Engineer: The target is a thioesterase domain-containing protein from Gammaproteobacteria: MKALKTLIEECRSGKAEYQALIDRVPYARFLGIQVVAQGDELTFVLPKHDNVIGNPTLPALHGGAVAGFMEQAAIIFILLQMGEPKVPKTIDFTIDYLRAGLFRHTYAQCSVTRLGRRIANVHISAWQKNRQEPITIARAHFLLSDDTSPEITG

The starting design is a 90-residue minibinder: SELEREIMGFARDYHAQFKAVAASFRADKAAGKKLSAKERRHYKNDIQFNLYQEKNQLDDWPDKNSDNYKEVKKTYEDMKVVAKEVLAQL

Predicted complex (target, then binder):
């Protein structure tokens, strides 16, 4: 198994597929999260599948699955932005549900609003149809690993 | 339907972008241009992005028996062939 630091470095350089990093995160893997890039811009994807349906009679995504998707996307995005194997831990996560999520592929983009030594602030927007019409938006703060820990290897 | 027209529009846009990227790559190859690592990564990303998005439109299609669906599906199959050729040369 490749060390997490090496895997992150290879994803950043294009030597490894981003999916290899996602597959290291059990909940992201369970959700089936994928990532694609256009140029250097990353888009995270929650594919449609049955375990994310919240209302089967009006097929709509489970709100918790959308929230989990956005949180995992932010964690992976922070790892790639830092280039360090500091595994983020969620301090808080604030989400606004703007539109019902339909049974479709869901997309998300992240932006880091602040990346400090111990704290990262991230904004996440999720959409299905049109990026300008998000179904949900979120803001989150993450605690980065402290500098007294052994280097994470995996 | 309205949903089919929307999805078909996106599929056509992704196909058009795919064709533009493939054409740009073929022009660079014909000119003997040596691509930087960044240029190769962007070609790879852009080919894969548009192919992936085309597949997502097909997956989200409301009526998979329609003639429009079948047309886009054939387009997608053709895109896969071109993508394989481009990626093999990167």
């Amino acid at each position: 198994m490749k060390a997490l630091k090496t895997l992150i470095e290879e994803c950043r350089s294009g030597k490894a597929e981003y999916q290899a990093l996602i597959d290291r995160v059990p909940y992201a893997r369970f959700l089936g999260i994928q990532v694609v890039a256009q140029g250097d811009e990353l888009t995270f994807v929650l594919p449609k599948h049955d375990n994310v349906i919240g209302n089967p009679t009006l097929p709509a995504l489970h709100g918790g699955a959308v929230a989990g998707f956005m949180e995992q996307a932010a964690i992976i995005f922070i790892l790639l932005q830092m280039g360090e194997p500091k595994v983020p831990k969620t301090i808080d996560f604030t989400i606004d549900y703007l539109r019902a999520g339909l049974f479709r592929h869901t997309y998300a983009q992240c932006s880091v609003t602040r990346l400090g030594r111990r704290i990262a602030n991230v904004h996440i927007s999720a959409w299905q149809k049109n990026r300008q019409e998000p179904i949900t938006i979120a803001r989150a703060h993450f605690l980065l690993s402290d500098d007294t820990s052994p280097e994470i290897t995996g | 339907s309205e949903l089919e027209r929307e999805i078909m529009g996106f599929a056509r846009d992704y196909h058009a972008q795919f064709k533009a990227v493939a054409a740009s790559f073929r022009a660079d190859k014909a000119a003997g241009k040596k691509l930087s690592a960044k240029e190769r990564r962007h070609y790879k990303n852009d080919i894969q992005f548009n192919l992936y998005q085309e597949k997502n439109q097909l997956d989200d299609w409301p009526d998979k028996n329609s003639d429009n669906y079948k047309e886009v599906k054939k387009t997608y199959e053709d895109m896969k062939v071109v993508a394989k050729e481009v990626l093999a040369q990167l």

Where does it sit?

Analyst: The binder's second helix lies across target strand residues Q34, V36, A37, Q38, V45 and Y107, reaching the target's G39 and D40 loop at one end and its K48, R104 and H105 at the other. The first helix meets target R104 and K129. All structures and binding effects here are computed, and would need experiments to confirm them. Each step is compared with the reference, the best design so far.

Engineer: What would you expect H42D to do to the strength of binding?

Analyst: Probably weaken it greatly. Binder H42, in the second helix, rests against target G39 and D40 and hydrogen-bonds to D40. With aspartate there is no reliable bound model, perhaps because the two acids repel.

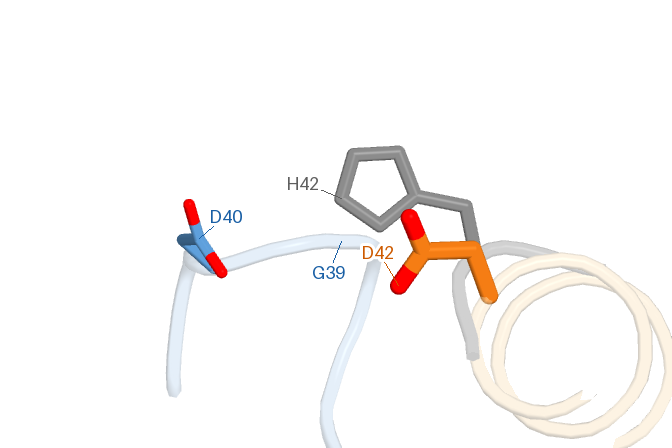
H42D beside target G39 and D40, with the old side chain gray, the new one orange and target residues blue. In every panel, a dashed line is a polar contact in that particular model; some don't hold up in repeat predictions, and the text doesn't count them.

Engineer: Is binding lost with D59E?

Analyst: No, predicted binding improves. This second-helix position keeps its backbone hydrogen bond to target K48 and its contact with target H105. Glutamate adds a hydrogen bond to H105, plausibly through its longer reach. D59E joins the reference.

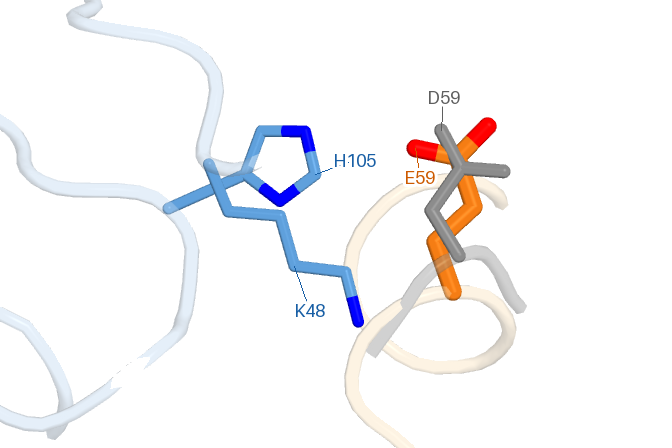
D59E with target K48 and H105.

Engineer: What happens to binding if we go with F10L?

Analyst: It is predicted to improve. The first-helix phenylalanine lies against target K129 and N130, whereas leucine only grazes target R104 and K129. Binder E6 also loses its salt bridge to K129, so the contacts don't explain the gain. The reference now carries D59E+F10L.

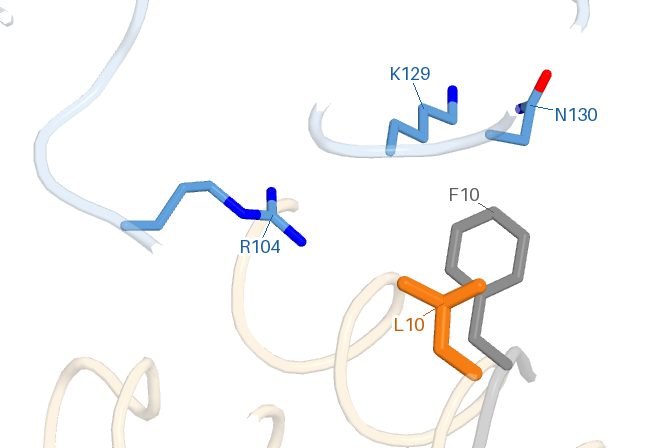
F10L with target R104, K129 and N130.

Engineer: What would you expect from Q57R, if anything?

Analyst: Probably much weaker binding. Binder Q57 skims target R104 and Y107, and arginine finds no lasting contact. Binder E6 and D60 both lose their salt bridges to R104, suggesting that the added positive charge disturbs this cluster. New links from binder E6 and I7 to target K129, and from binder Q17 to target Q38, don't compensate.

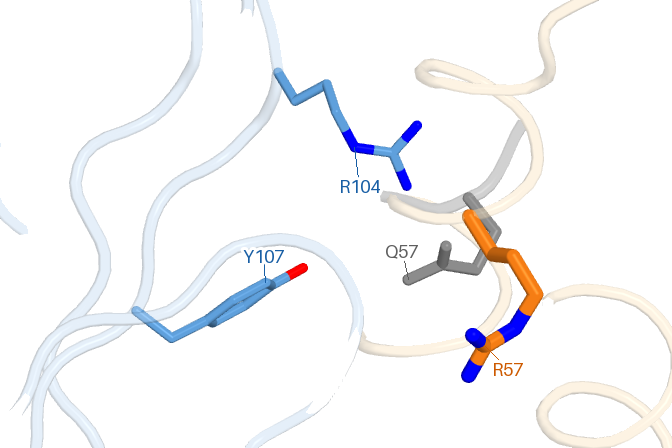
Q57R with target R104 and Y107.

Engineer: Is binding lost with N45H?

Analyst: Yes, predicted binding declines sharply. Binder N45 sits against target A37 and hydrogen-bonds to the backbone of target G39. The histidine variant can't be placed with confidence. Its ring may be too bulky for such a close approach to the backbone.

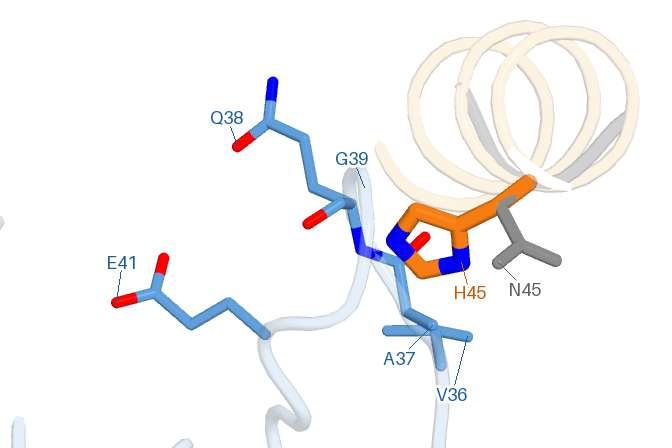
N45H overlaid on the reference pose, with target V36, A37, Q38, G39 and E41.

Engineer: What happens with Y52F?

Analyst: Predicted binding is roughly unchanged. Phenylalanine still covers target Q34, V36 and V45, though the hydrogen bond to Q34 goes, as does the salt bridge from binder K44 to target E17. The hydroxyl appears dispensable, but with no gain the reference keeps tyrosine.

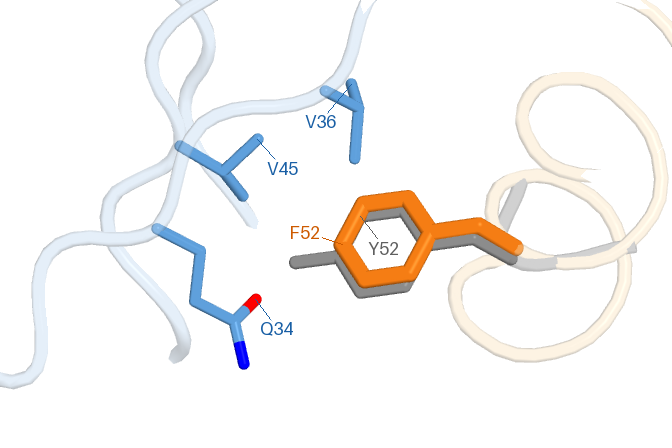
Y52F with target Q34, V36 and V45.

Engineer: What would you expect Y52E to do?

Analyst: Probably weaken binding severely, and no dependable complex emerges. Glutamate would put a charge where the ring covers target V36 and V45. Since phenylalanine is tolerated, nonpolar coverage of those valines seems to be what matters.

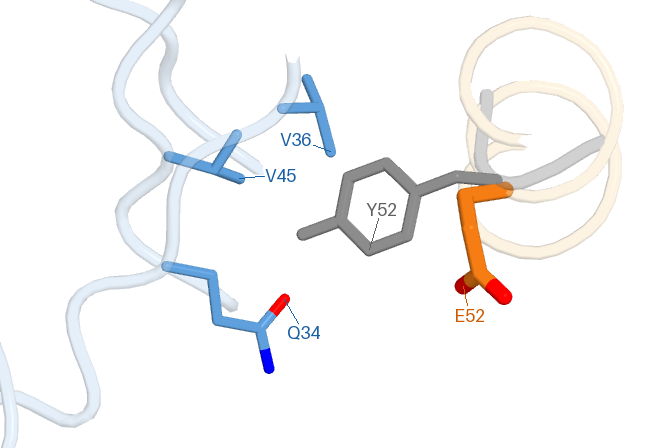
Y52E overlaid on the reference pose, with target Q34, V36 and V45.

Engineer: Do we lose binding with H42N?

Analyst: Yes, a great deal in the prediction. Asparagine hardly reaches target G39 and D40 and loses histidine's hydrogen bond, which a new salt bridge from binder K38 to D40 doesn't offset. Asparagine is neutral, so repulsion can't be the whole story at this position. The ring's fit probably counts too.

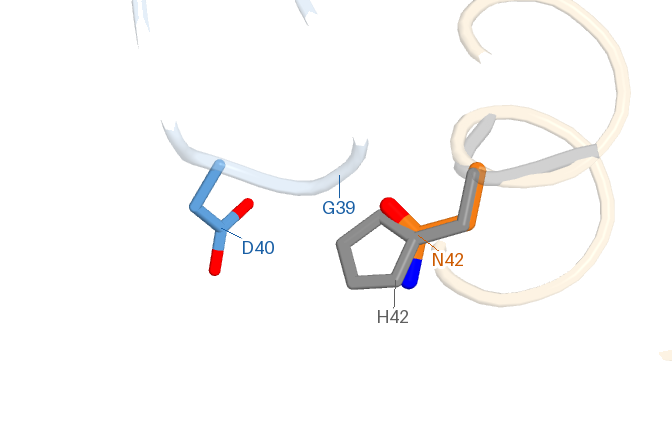
H42N with target G39 and D40.

Engineer: What happens if we go with D60L?

Analyst: Modelled binding gets far weaker. Binder D60, late in the second helix, forms a salt bridge with target R104 and hydrogen-bonds to both backbone and side chain of target H105. Leucine's side chain can make none of these bonds, which may be why the binder's placement becomes uncertain.

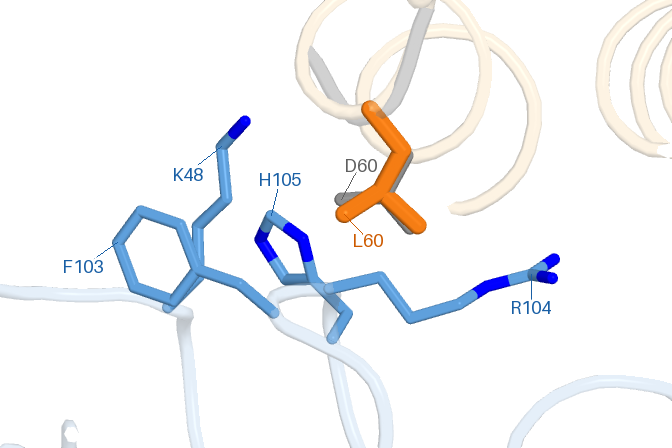
D60L overlaid on the reference pose, with target K48, F103, R104 and H105.

Engineer: What would I7S do to binding, if anything?

Analyst: Probably nothing. Isoleucine and serine both just brush target R104 from the first helix, suggesting a peripheral position. Binder E6 trades its salt bridge with R104 for one with target K129, and the reference stands.

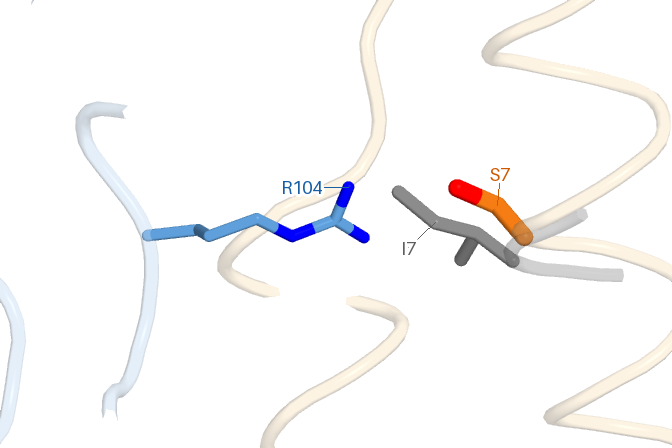
I7S with target R104.

Engineer: Is binding lost with N56K?

Analyst: Yes, it is predicted to fall steeply. Binder N56 nestles against target H105 and hydrogen-bonds to it and to target Y107. Lysine yields no trustworthy bound structure. It is longer, can't accept hydrogen bonds and would bring positive charge near target K48, any of which could contribute.

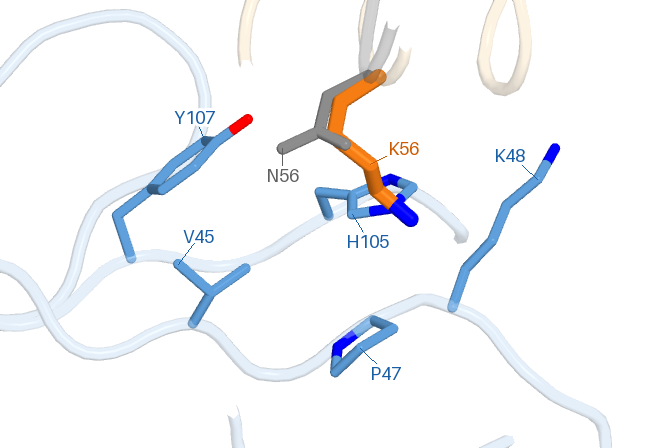
N56K overlaid on the reference pose, with target V45, P47, K48, H105 and Y107.

Engineer: What happens to binding with E6D?

Analyst: Nothing really, according to the prediction, so E6 stays. The glutamate pairs with target R104 and leans on target K129. The shorter aspartate pairs with K129 instead, while binder L3 comes against R104. Either acid seems to suit this basic patch.

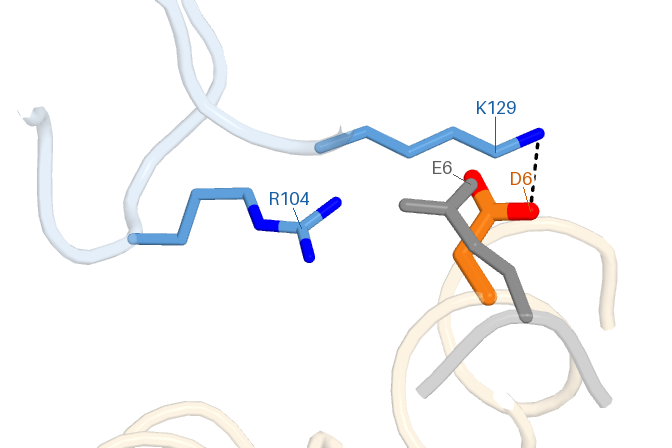
E6D with target R104 and K129.

Engineer: How would you expect F49E to affect binding?

Analyst: Probably weaken it greatly. Binder F49, midway along the second helix, lies over target V36, A37 and Q38. With glutamate the binder adopts a different pose, where E49 forms a salt bridge with target R104. The ring likely anchors the original arrangement on a largely nonpolar surface.

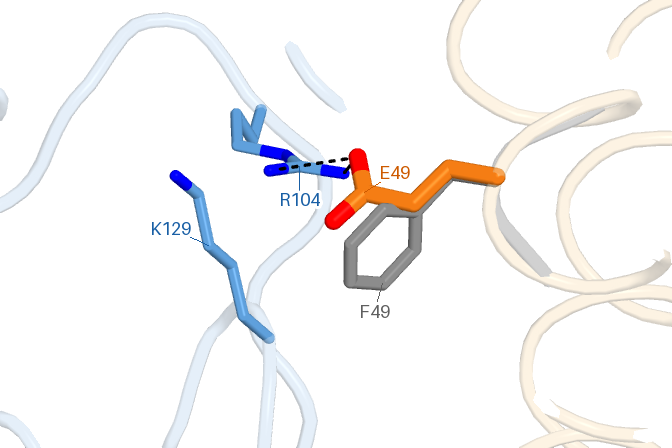
F49E with the reference binder overlaid on the new pose, beside target R104 and K129.

Engineer: Is binding lost with I7V?

Analyst: No, it is predicted to be preserved. Valine, like isoleucine, makes only glancing contact with target R104, so trimming a carbon appears to cost little. The reference is unchanged.

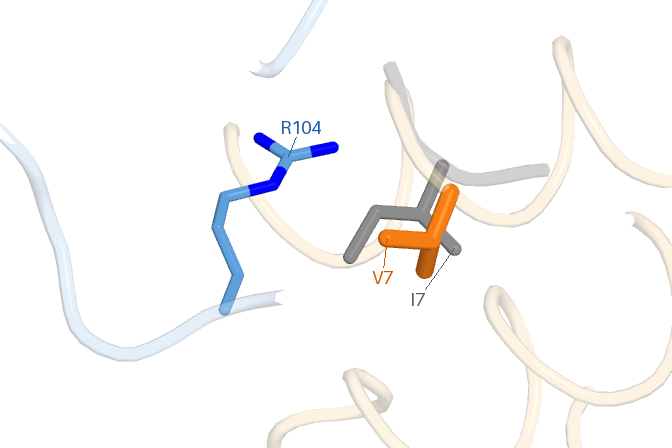
I7V with target R104.

Engineer: What happens if we go with H42R?

Analyst: Predicted binding gets weaker, though less drastically than with aspartate or asparagine. Arginine keeps contact with target G39 but loses target D40, despite their opposite charges. Together, the three replacements suggest that this loop favors histidine's shape and hydrogen-bond geometry.

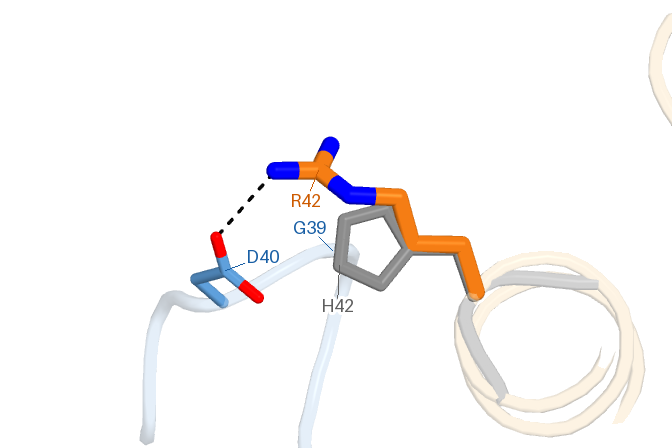
H42R with target G39 and D40.

Engineer: What would you expect N50Y to do to binding?

Analyst: Probably nothing. Binder N50 scarcely meets target Q38, while tyrosine hydrogen-bonds to it. That bond may merely replace one with water, and N50 stays in the reference.

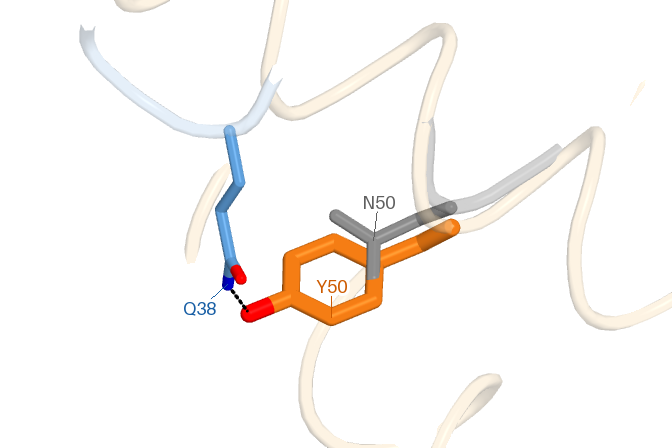
N50Y with target Q38.

Engineer: Do we lose binding with E6K?

Analyst: Yes, computed binding declines heavily, and no convincing pose remains. Binder E6 pairs with target R104 and touches target K129, so lysine would face two like charges. Given that aspartate is tolerated, repulsion is the likely cause.

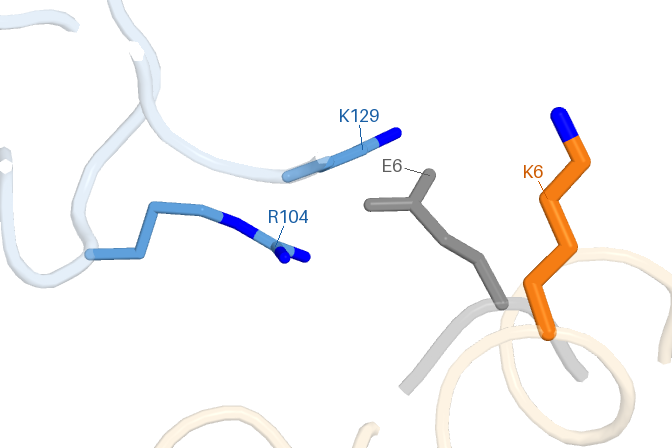
E6K with target R104 and K129.

Engineer: What happens to binding with E59D?

Analyst: It is roughly unchanged in the prediction, so E59 stays. Aspartate gives up the hydrogen bond to target H105 but still touches it, and keeps the backbone bond to target K48. This undoes a mutation that helped before F10L was present, so glutamate's benefit is uncertain or depends on context.

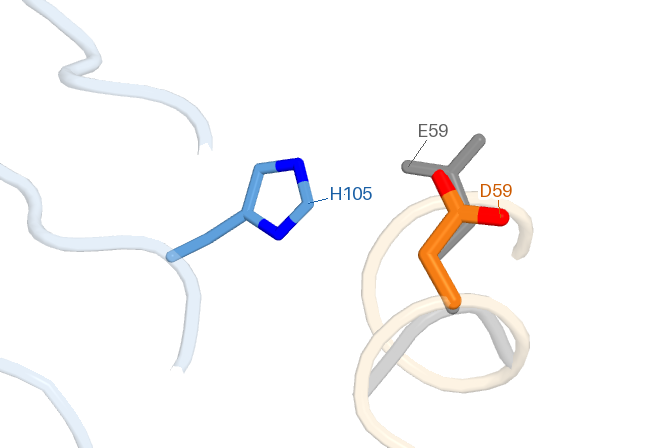
E59D with target H105.

Engineer: Which design is best overall?

Analyst: The one carrying D59E+F10L, which has a confidently modelled interface and is predicted to bind far better than the start: SELEREIMGLARDYHAQFKAVAASFRADKAAGKKLSAKERRHYKNDIQFNLYQEKNQLEDWPDKNSDNYKEVKKTYEDMKVVAKEVLAQL

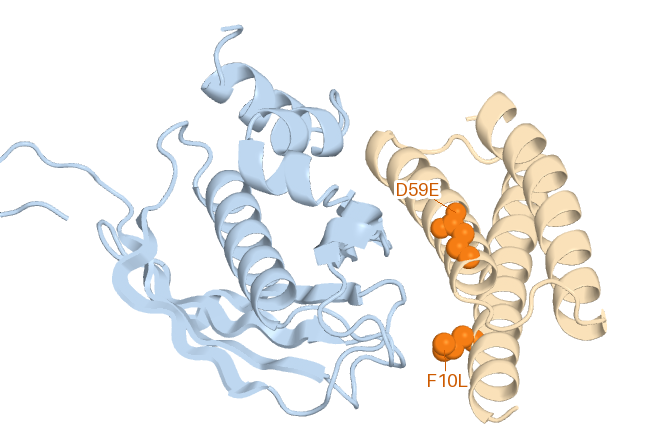
The whole final complex, with the target pale blue, the binder pale orange and the side chains changed by D59E+F10L as orange spheres.

Engineer: What does this target want from a binder?

Analyst: The predictions favor an interface carried by the second helix, with aromatic rings at binder positions 49 and 52 over the strands around target V36. Tyrosine or phenylalanine serves at 52. On either side they favor closely fitting polar residues: binder H42 and N45 at the target's G39 loop, and binder N56 at target H105 and Y107. Acids at binder positions 6 and 60 complement the basic patch around target R104.

Leucine is preferred to phenylalanine at binder position 10, either acid fits at 59 in the final design, and 7 and 50 tolerate the replacements tried. The predictions argue against acids in place of the central rings, positive charges at 6, 56 or 57, leucine at 60, histidine at 45, and replacing H42 on the basis of charge or polarity alone.